Designing a minibinder against YbeY

A tryptophan, set in a helix among acidic residues, is the landmark of this site on endoribonuclease YbeY from Actinomycetota. Our starting binder is a miniprotein of 87 residues.

Target sequence: MPILFENETEFECPESELLSLAAYALTFMKIDDRAELSILAVNEDEMERLHMEWMDEEGPTDVLSFPIDQLRPGQPLAEGEGTLGDVVLCPAVAQRQAEVAAHGTIDELQILLVHGILHLMGFDHAEKTEEIEMFTLQTQIISEWKRAR

Starting binder: READRELAELLRARDARVRVRLDRRGEVLELEVSHRGRRVRVSADDFRVSLRQNRRGNYYLRVRFPDGSVRLVVFRRDRGRFVIERQ

Modelled complex:
Amino acid sequence: MPILFENETEFECPESELLSLAAYALTFMKIDDRAELSILAVNEDEMERLHMEWMDEEGPTDVLSFPIDQLRPGQPLAEGEGTLGDVVLCPAVAQRQAEVAAHGTIDELQILLVHGILHLMGFDHAEKTEEIEMFTLQTQIISEWKRAR
Amino acid sequence: READRELAELLRARDARVRVRLDRRGEVLELEVSHRGRRVRVSADDFRVSLRQNRRGNYYLRVRFPDGSVRLVVFRRDRGRFVIERQ
Repeated sequence: MPILFENETEFECPESELLSLAAYALTFMKIDDRAELSILAVNEDEMERLHMEWMDEEGPTDVLSFPIDQLRPGQPLAEGEGTLGDVVLCPAVAQRQAEVAAHGTIDELQILLVHGILHLMGFDHAEKTEEIEMFTLQTQIISEWKRAR
Repeated sequence: READRELAELLRARDARVRVRLDRRGEVLELEVSHRGRRVRVSADDFRVSLRQNRRGNYYLRVRFPDGSVRLVVFRRDRGRFVIERQ
């Protein structure tokens, strides 16, 4: 699986764990193993800029997803398709959210990464049924990945 | 190479001007980035370049470099530093 990680922050991200989790998530969701995914960690200033420019919303957010080929679970790759897209994380925001949730920042980054990957596949949470489905998948992927490692 | 590093530097500049040339399908054929008198032009044959637009009309440009690294740049629809040329 061509999964890339780039950290543009001073936070010490657990790169190998995040790459392992991402690979697990793509396999779990039956995404073609030739699909490319990139994961980028950015600081609050950059996330705030991306959040405003991409969504017209102020302030940094925890995760953004940028789909490229709109790959779906179980879909074979068509000619010229092969890029799932990019997930952008903000560890500083994740840290504040982890403090509120009473768990570690790395645990929060895992949740946000899987959440962002599901968004690249077209999952949304505009409806409660979709929200429940996403939460169920996130929980299942992370718990099974933790047991298998 | 030297052009790879220069392109990466120019793409980080917030006030860089970006021109893309698209084929009939809307896929990028050529990318040109200029900033403060520096200019780099690359073709899709040398780099994997994708351009996508969201429902609000904002663009994102994704450049995958030969070393495997990726740069993502977002452009608001209503800003003049991003120019699209159709074939």

That tryptophan is the target's W54, and the site also takes in its hydrophobic F66 and I68. All structures here, and all verdicts on whether binding gains, loses or holds, are computed rather than measured. Each round makes a mutation in the template, the best design so far.

Problem: What does A3→L do in the binder's first helix?

Solution: Predicted affinity is about the same, so A3 stays. Neither side chain makes lasting contact with the target.

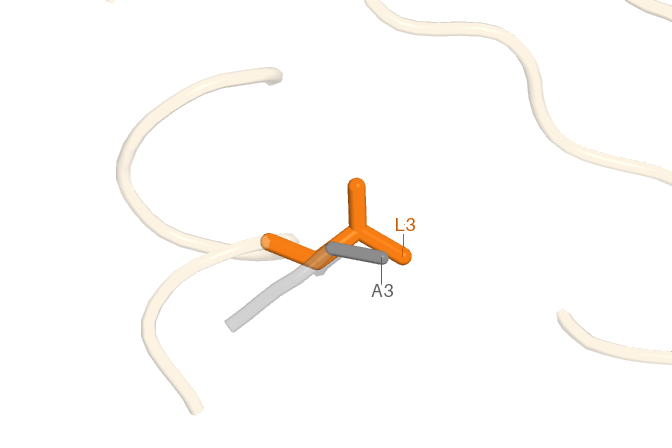
A3→L, with the old side chain gray and the new one orange; target residues, blue in close-ups, are too distant to appear here. In every panel, a dashed line is a polar contact in that particular model; the description keeps to bonds found in a majority of the models.

Problem: How does the polar mutation V70→N fare in binder strand 6?

Solution: It is predicted to destabilize the complex. Valine grazes the target's L4, E6, S38 and D86, whereas asparagine makes only a backbone hydrogen bond to E6. Such a bond needs no polar side chain, and the light packing may be worth more.

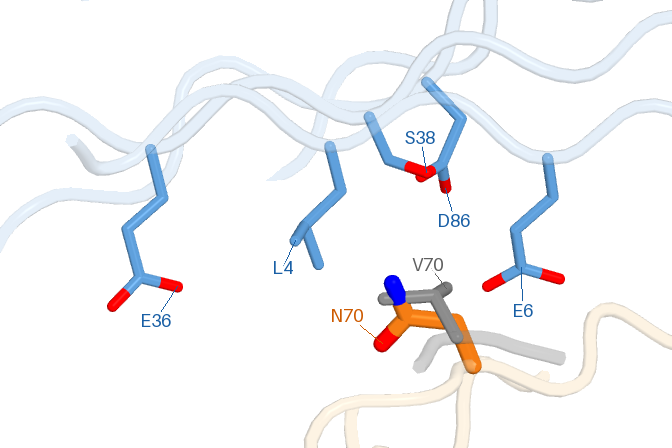
V70→N with target L4, E6, E36, S38 and D86.

Problem: What follows from Y60→A in binder strand 5?

Solution: Predicted affinity falls. Tyrosine lies against the target's W54, F66 and I68 and hydrogen-bonds to the P67 backbone. Alanine reaches only W54 and F66, and the lost reach probably costs this template.

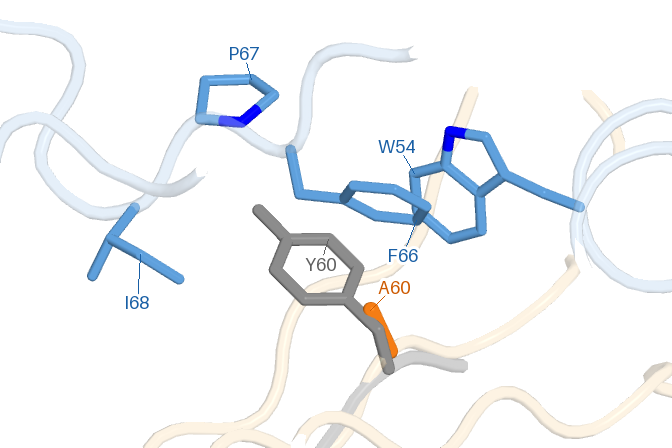
Y60→A with target W54, F66, P67 and I68.

Problem: Does R64→K, in the same strand, make a difference?

Solution: Predicted binding hardly changes, and R64 is retained. Lysine keeps the salt bridge to the target's E36, though arginine's packing there goes, as does the bridge from binder R62 to E36. A positive charge seems sufficient.

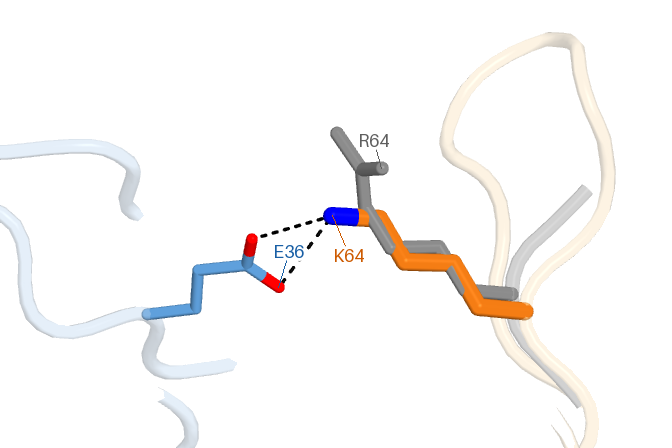
R64→K with target E36.

Problem: What happens with R52→V in binder strand 4?

Solution: The design is predicted to bind more weakly. Arginine rests on the target's I68, hydrogen-bonds to its backbone and pairs with D69. Valine keeps only the I68 packing, which suggests that the polar contacts matter.

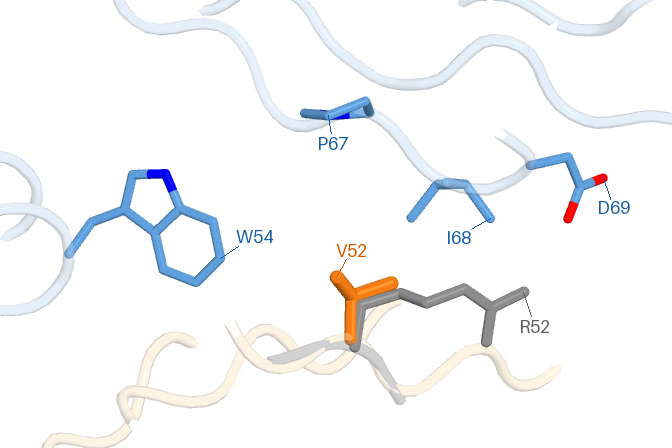
R52→V with target W54, P67, I68 and D69.

Problem: What about S50→R, also in strand 4?

Solution: Predicted affinity rises, and this becomes the template. Serine simply sits against the target's I68. Arginine does so too and adds a salt bridge to D69, a plausible source of the gain on this acidic loop. Elsewhere, binder N58 gains a hydrogen bond to target D56.

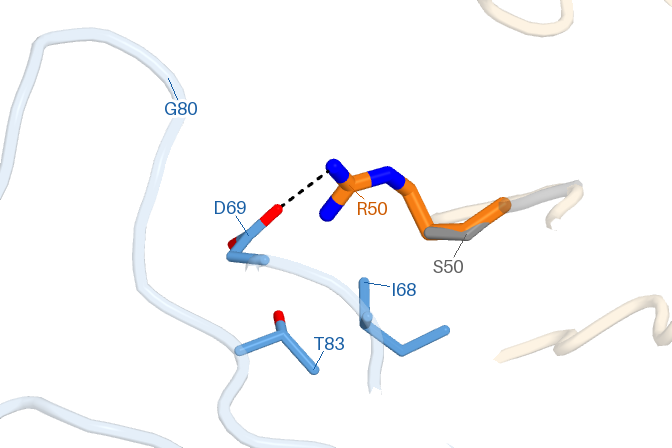
S50→R with target I68, D69, G80 and T83.

Problem: With R50 in place, what does the binder mutation Y60→R do?

Solution: It is predicted to destabilize the complex. Arginine still meets the target's W54 and F66 and bonds to the P67 backbone, but loses I68. Binder R56 and N58 also give up hydrogen bonds along target W54 to D56, so the cost may lie partly with these neighbours.

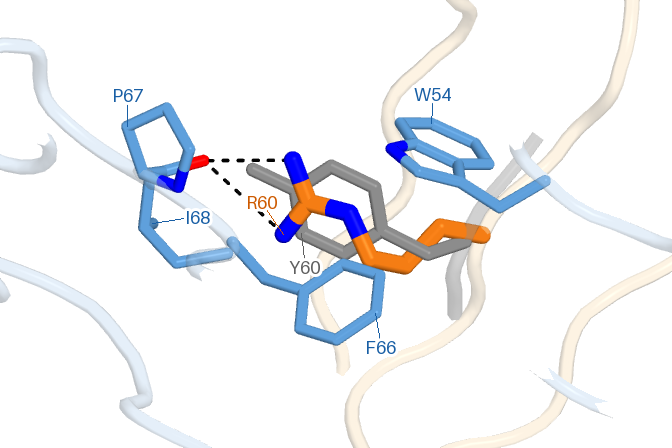
Y60→R with target W54, F66, P67 and I68.

Problem: How does N54→V fare in binder strand 4?

Solution: Predicted affinity falls sharply. Asparagine nestles against the target's W54 and hydrogen-bonds to its backbone, a bond that valine's side chain cannot make. That may be the cause, but the mutant cannot be placed reliably on the target, so its contacts are unknown.

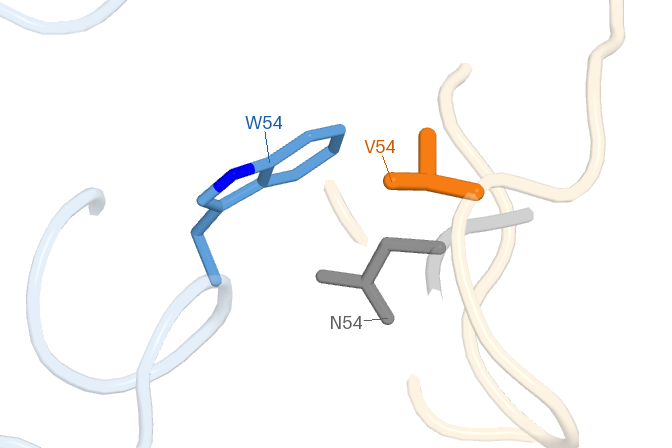
Binder N54→V with target W54.

Problem: What if R50→L makes this binder position hydrophobic?

Solution: The design is predicted to bind far more weakly. Leucine loses the salt bridge to the target's D69 and only brushes I68, while binder N58 loses its bond to target D56. New backbone bonds from binder R14 and V70 do not compensate. Charge and reach together appear to suit position 50.

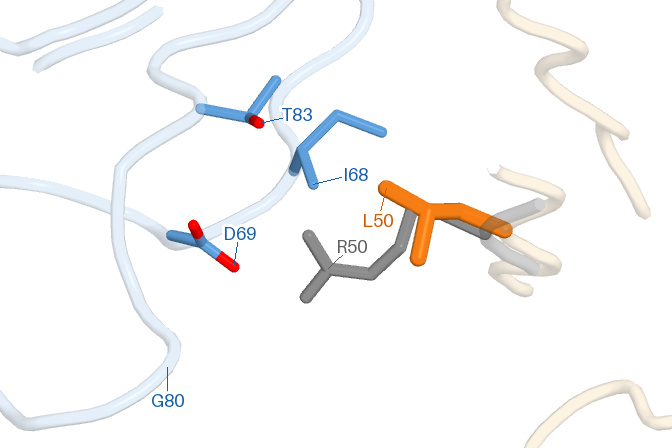
R50→L with target I68, D69, G80 and T83.

Problem: What comes of V74→A in binder strand 6?

Solution: It is predicted to stabilize the complex, and A74 joins R50 in the template. Valine touches the target's L50, E53, W54 and F66, and alanine only E53 and W54. Yet binder V70 gains a backbone hydrogen bond to target E6, and binder R76 now meets target M52. Perhaps the smaller side chain lets the strand settle closer.

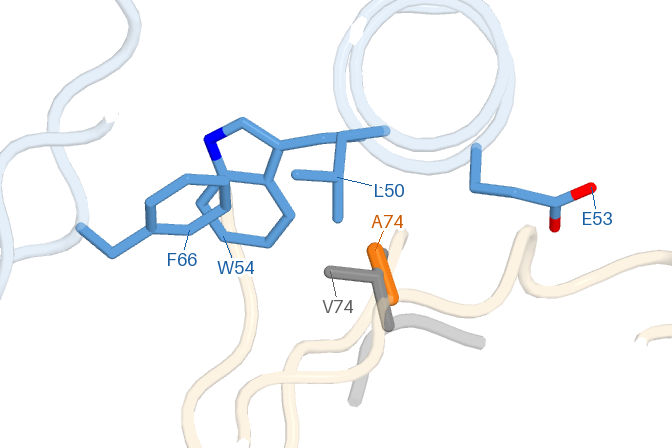
V74→A with target L50, E53, W54 and F66.

Problem: How does the binder mutation R52→V behave in this new template?

Solution: Predicted affinity drops steeply. Valine touches the target's W54 in place of I68 and D69. The salt bridges from binder R56 to target D56 and from binder R71 to target E6 also vanish, which may explain the larger penalty this time.

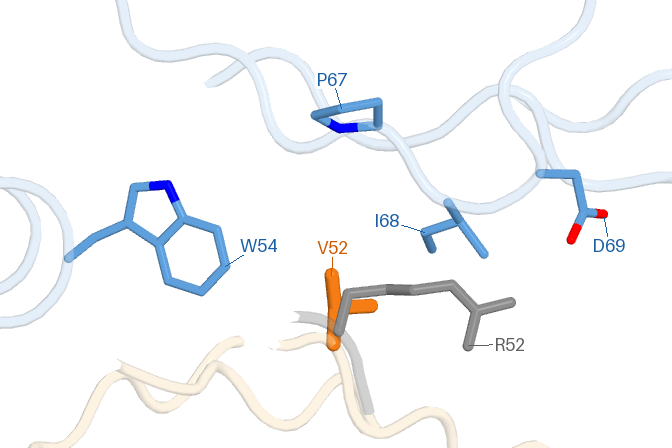
R52→V with target W54, P67, I68 and D69.

Problem: And how does the binder's Y60→A behave now?

Solution: Predicted binding is about level, and Y60 stays. Alanine again keeps the target's W54 and F66 while losing I68 and P67, but binder R56 gains a salt bridge to target E57, possibly offsetting the loss. A mutation's effect can depend on its template.

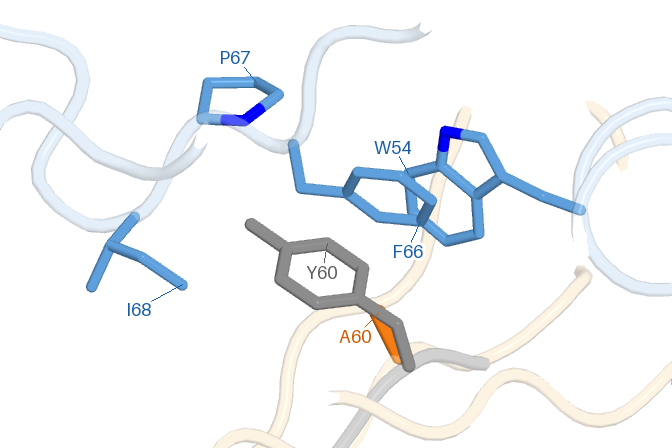
Y60→A with target W54, F66, P67 and I68.

Problem: What does V73→S do in binder strand 6?

Solution: Predicted affinity holds steady, and the template is unchanged. Valine only skims the target's R49 and serine has no persistent contact, so little seems to be at stake.

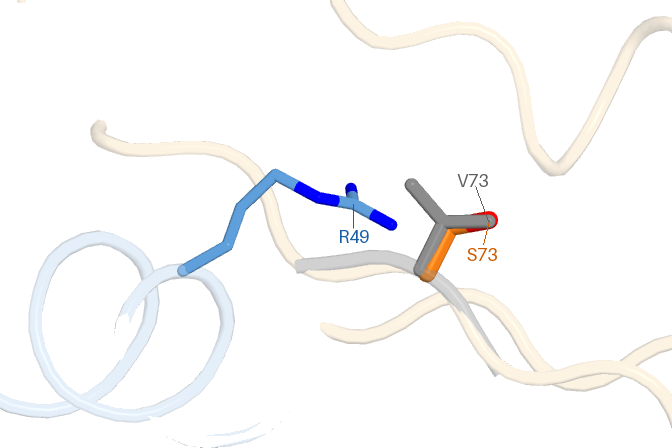
V73→S with target R49.

Problem: What is the effect of R81→L in a binder loop?

Solution: It is predicted to destabilize the complex severely. Arginine sits near the target's R49, a like charge, and leucine makes no stable contact. Removing a repulsion ought to help, so the contacts do not explain this result.

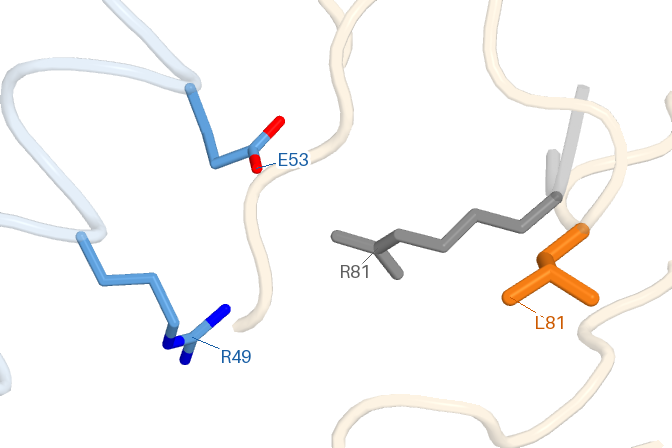
R81→L with target R49 and E53.

Problem: What happens when N54→G removes a side chain from binder strand 4?

Solution: Predicted binding is far weaker. Glycine loses the hydrogen bond to the target's W54 and scarcely reaches that residue. Binder R56 and N58 also release target D56, and binder R76 leaves target M52. Taken with the valine result, this suggests that asparagine anchors the region.

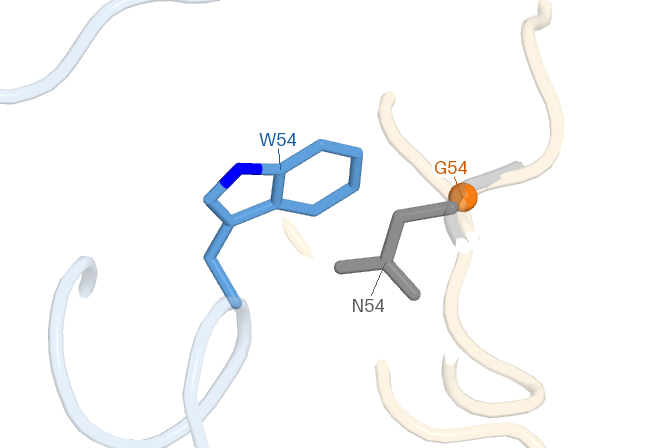
Binder N54→G with target W54.

Problem: How does R76→Y fare in the binder loop after strand 6?

Solution: Predicted affinity falls. Tyrosine keeps the backbone hydrogen bond to the target's E53, but loses the packing against M52 and E53 and merely leans on D56, where arginine forms a salt bridge. Binder R79 loses its bridge to E53 too. This acidic patch probably prefers a cation.

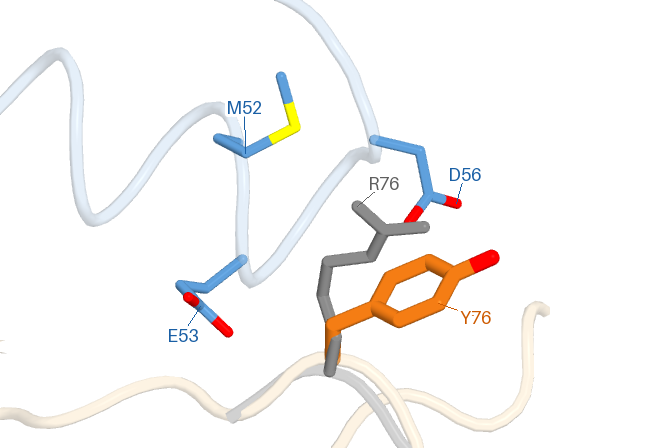
R76→Y with target M52, E53 and D56.

Problem: What does R62→H do in binder strand 5?

Solution: The design is predicted to bind about as tightly, and R62 remains. Histidine still touches the target's I68 and replaces the salt bridge to D86 with a hydrogen bond, apparently an adequate substitute.

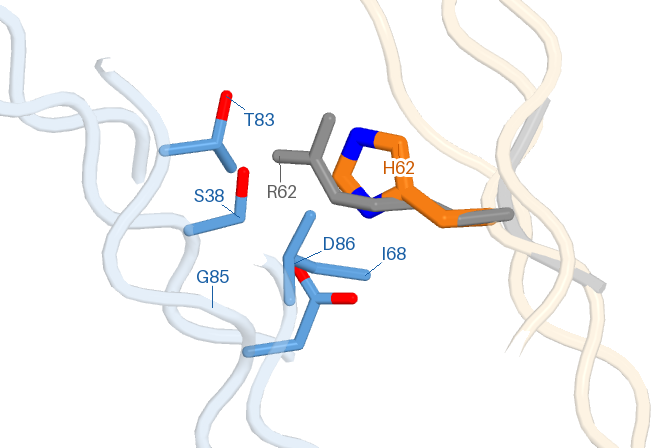
R62→H with target S38, I68, T83, G85 and D86.

Problem: What about R81→K in the binder loop?

Solution: Predicted affinity is essentially unchanged, so R81 is kept. Lysine lacks arginine's close approach to the target's R49 and, like leucine, has no lasting contact. Positive charge may therefore matter here in a way the contacts do not reveal.

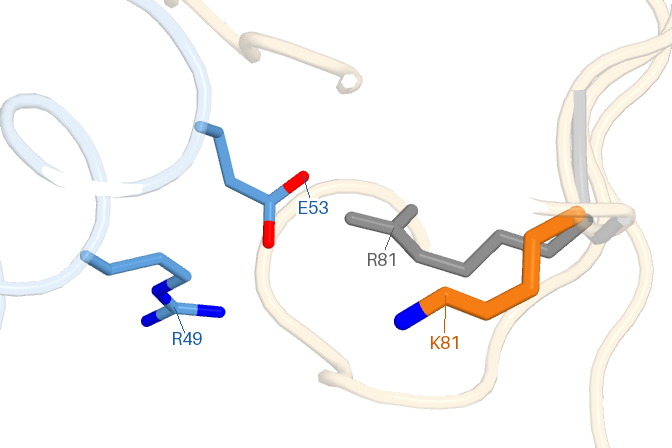
R81→K with target R49 and E53.

The best design overall carries S50→R and V74→A. It is predicted to bind more tightly than the starting binder, and its interface is modelled with confidence.

Final binder: READRELAELLRARDARVRVRLDRRGEVLELEVSHRGRRVRVSADDFRVRLRQNRRGNYYLRVRFPDGSVRLVAFRRDRGRFVIERQ

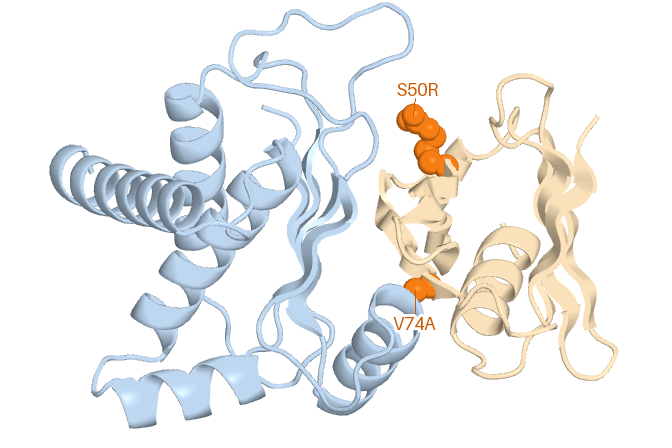
The final complex, with the target pale blue, the binder pale orange and the side chains from S50→R and V74→A as orange spheres.

What, then, does this target want? The predictions favor a binder sheet that covers the target's W54, F66 and I68, with cations meeting the surrounding acids. On the binder, they favor asparagine at 54 to bond to the backbone of target W54, arginines at 50 and 52 for target I68 and D69, and arginine at 76 for target D56. Binder position 74 does better with alanine than valine, and 70 with valine than asparagine. Tyrosine is the dependable choice at 60, although alanine matches it once A74 is present.

There is latitude at binder positions 3 and 73, and room for histidine at 62 and lysine at 64 or 81. The predictions argue against uncharged, hydrophobic replacements for the binder's arginines at 50, 52, 76 and 81, against valine or glycine at 54, and against arginine at 60, where the target's surface is hydrophobic.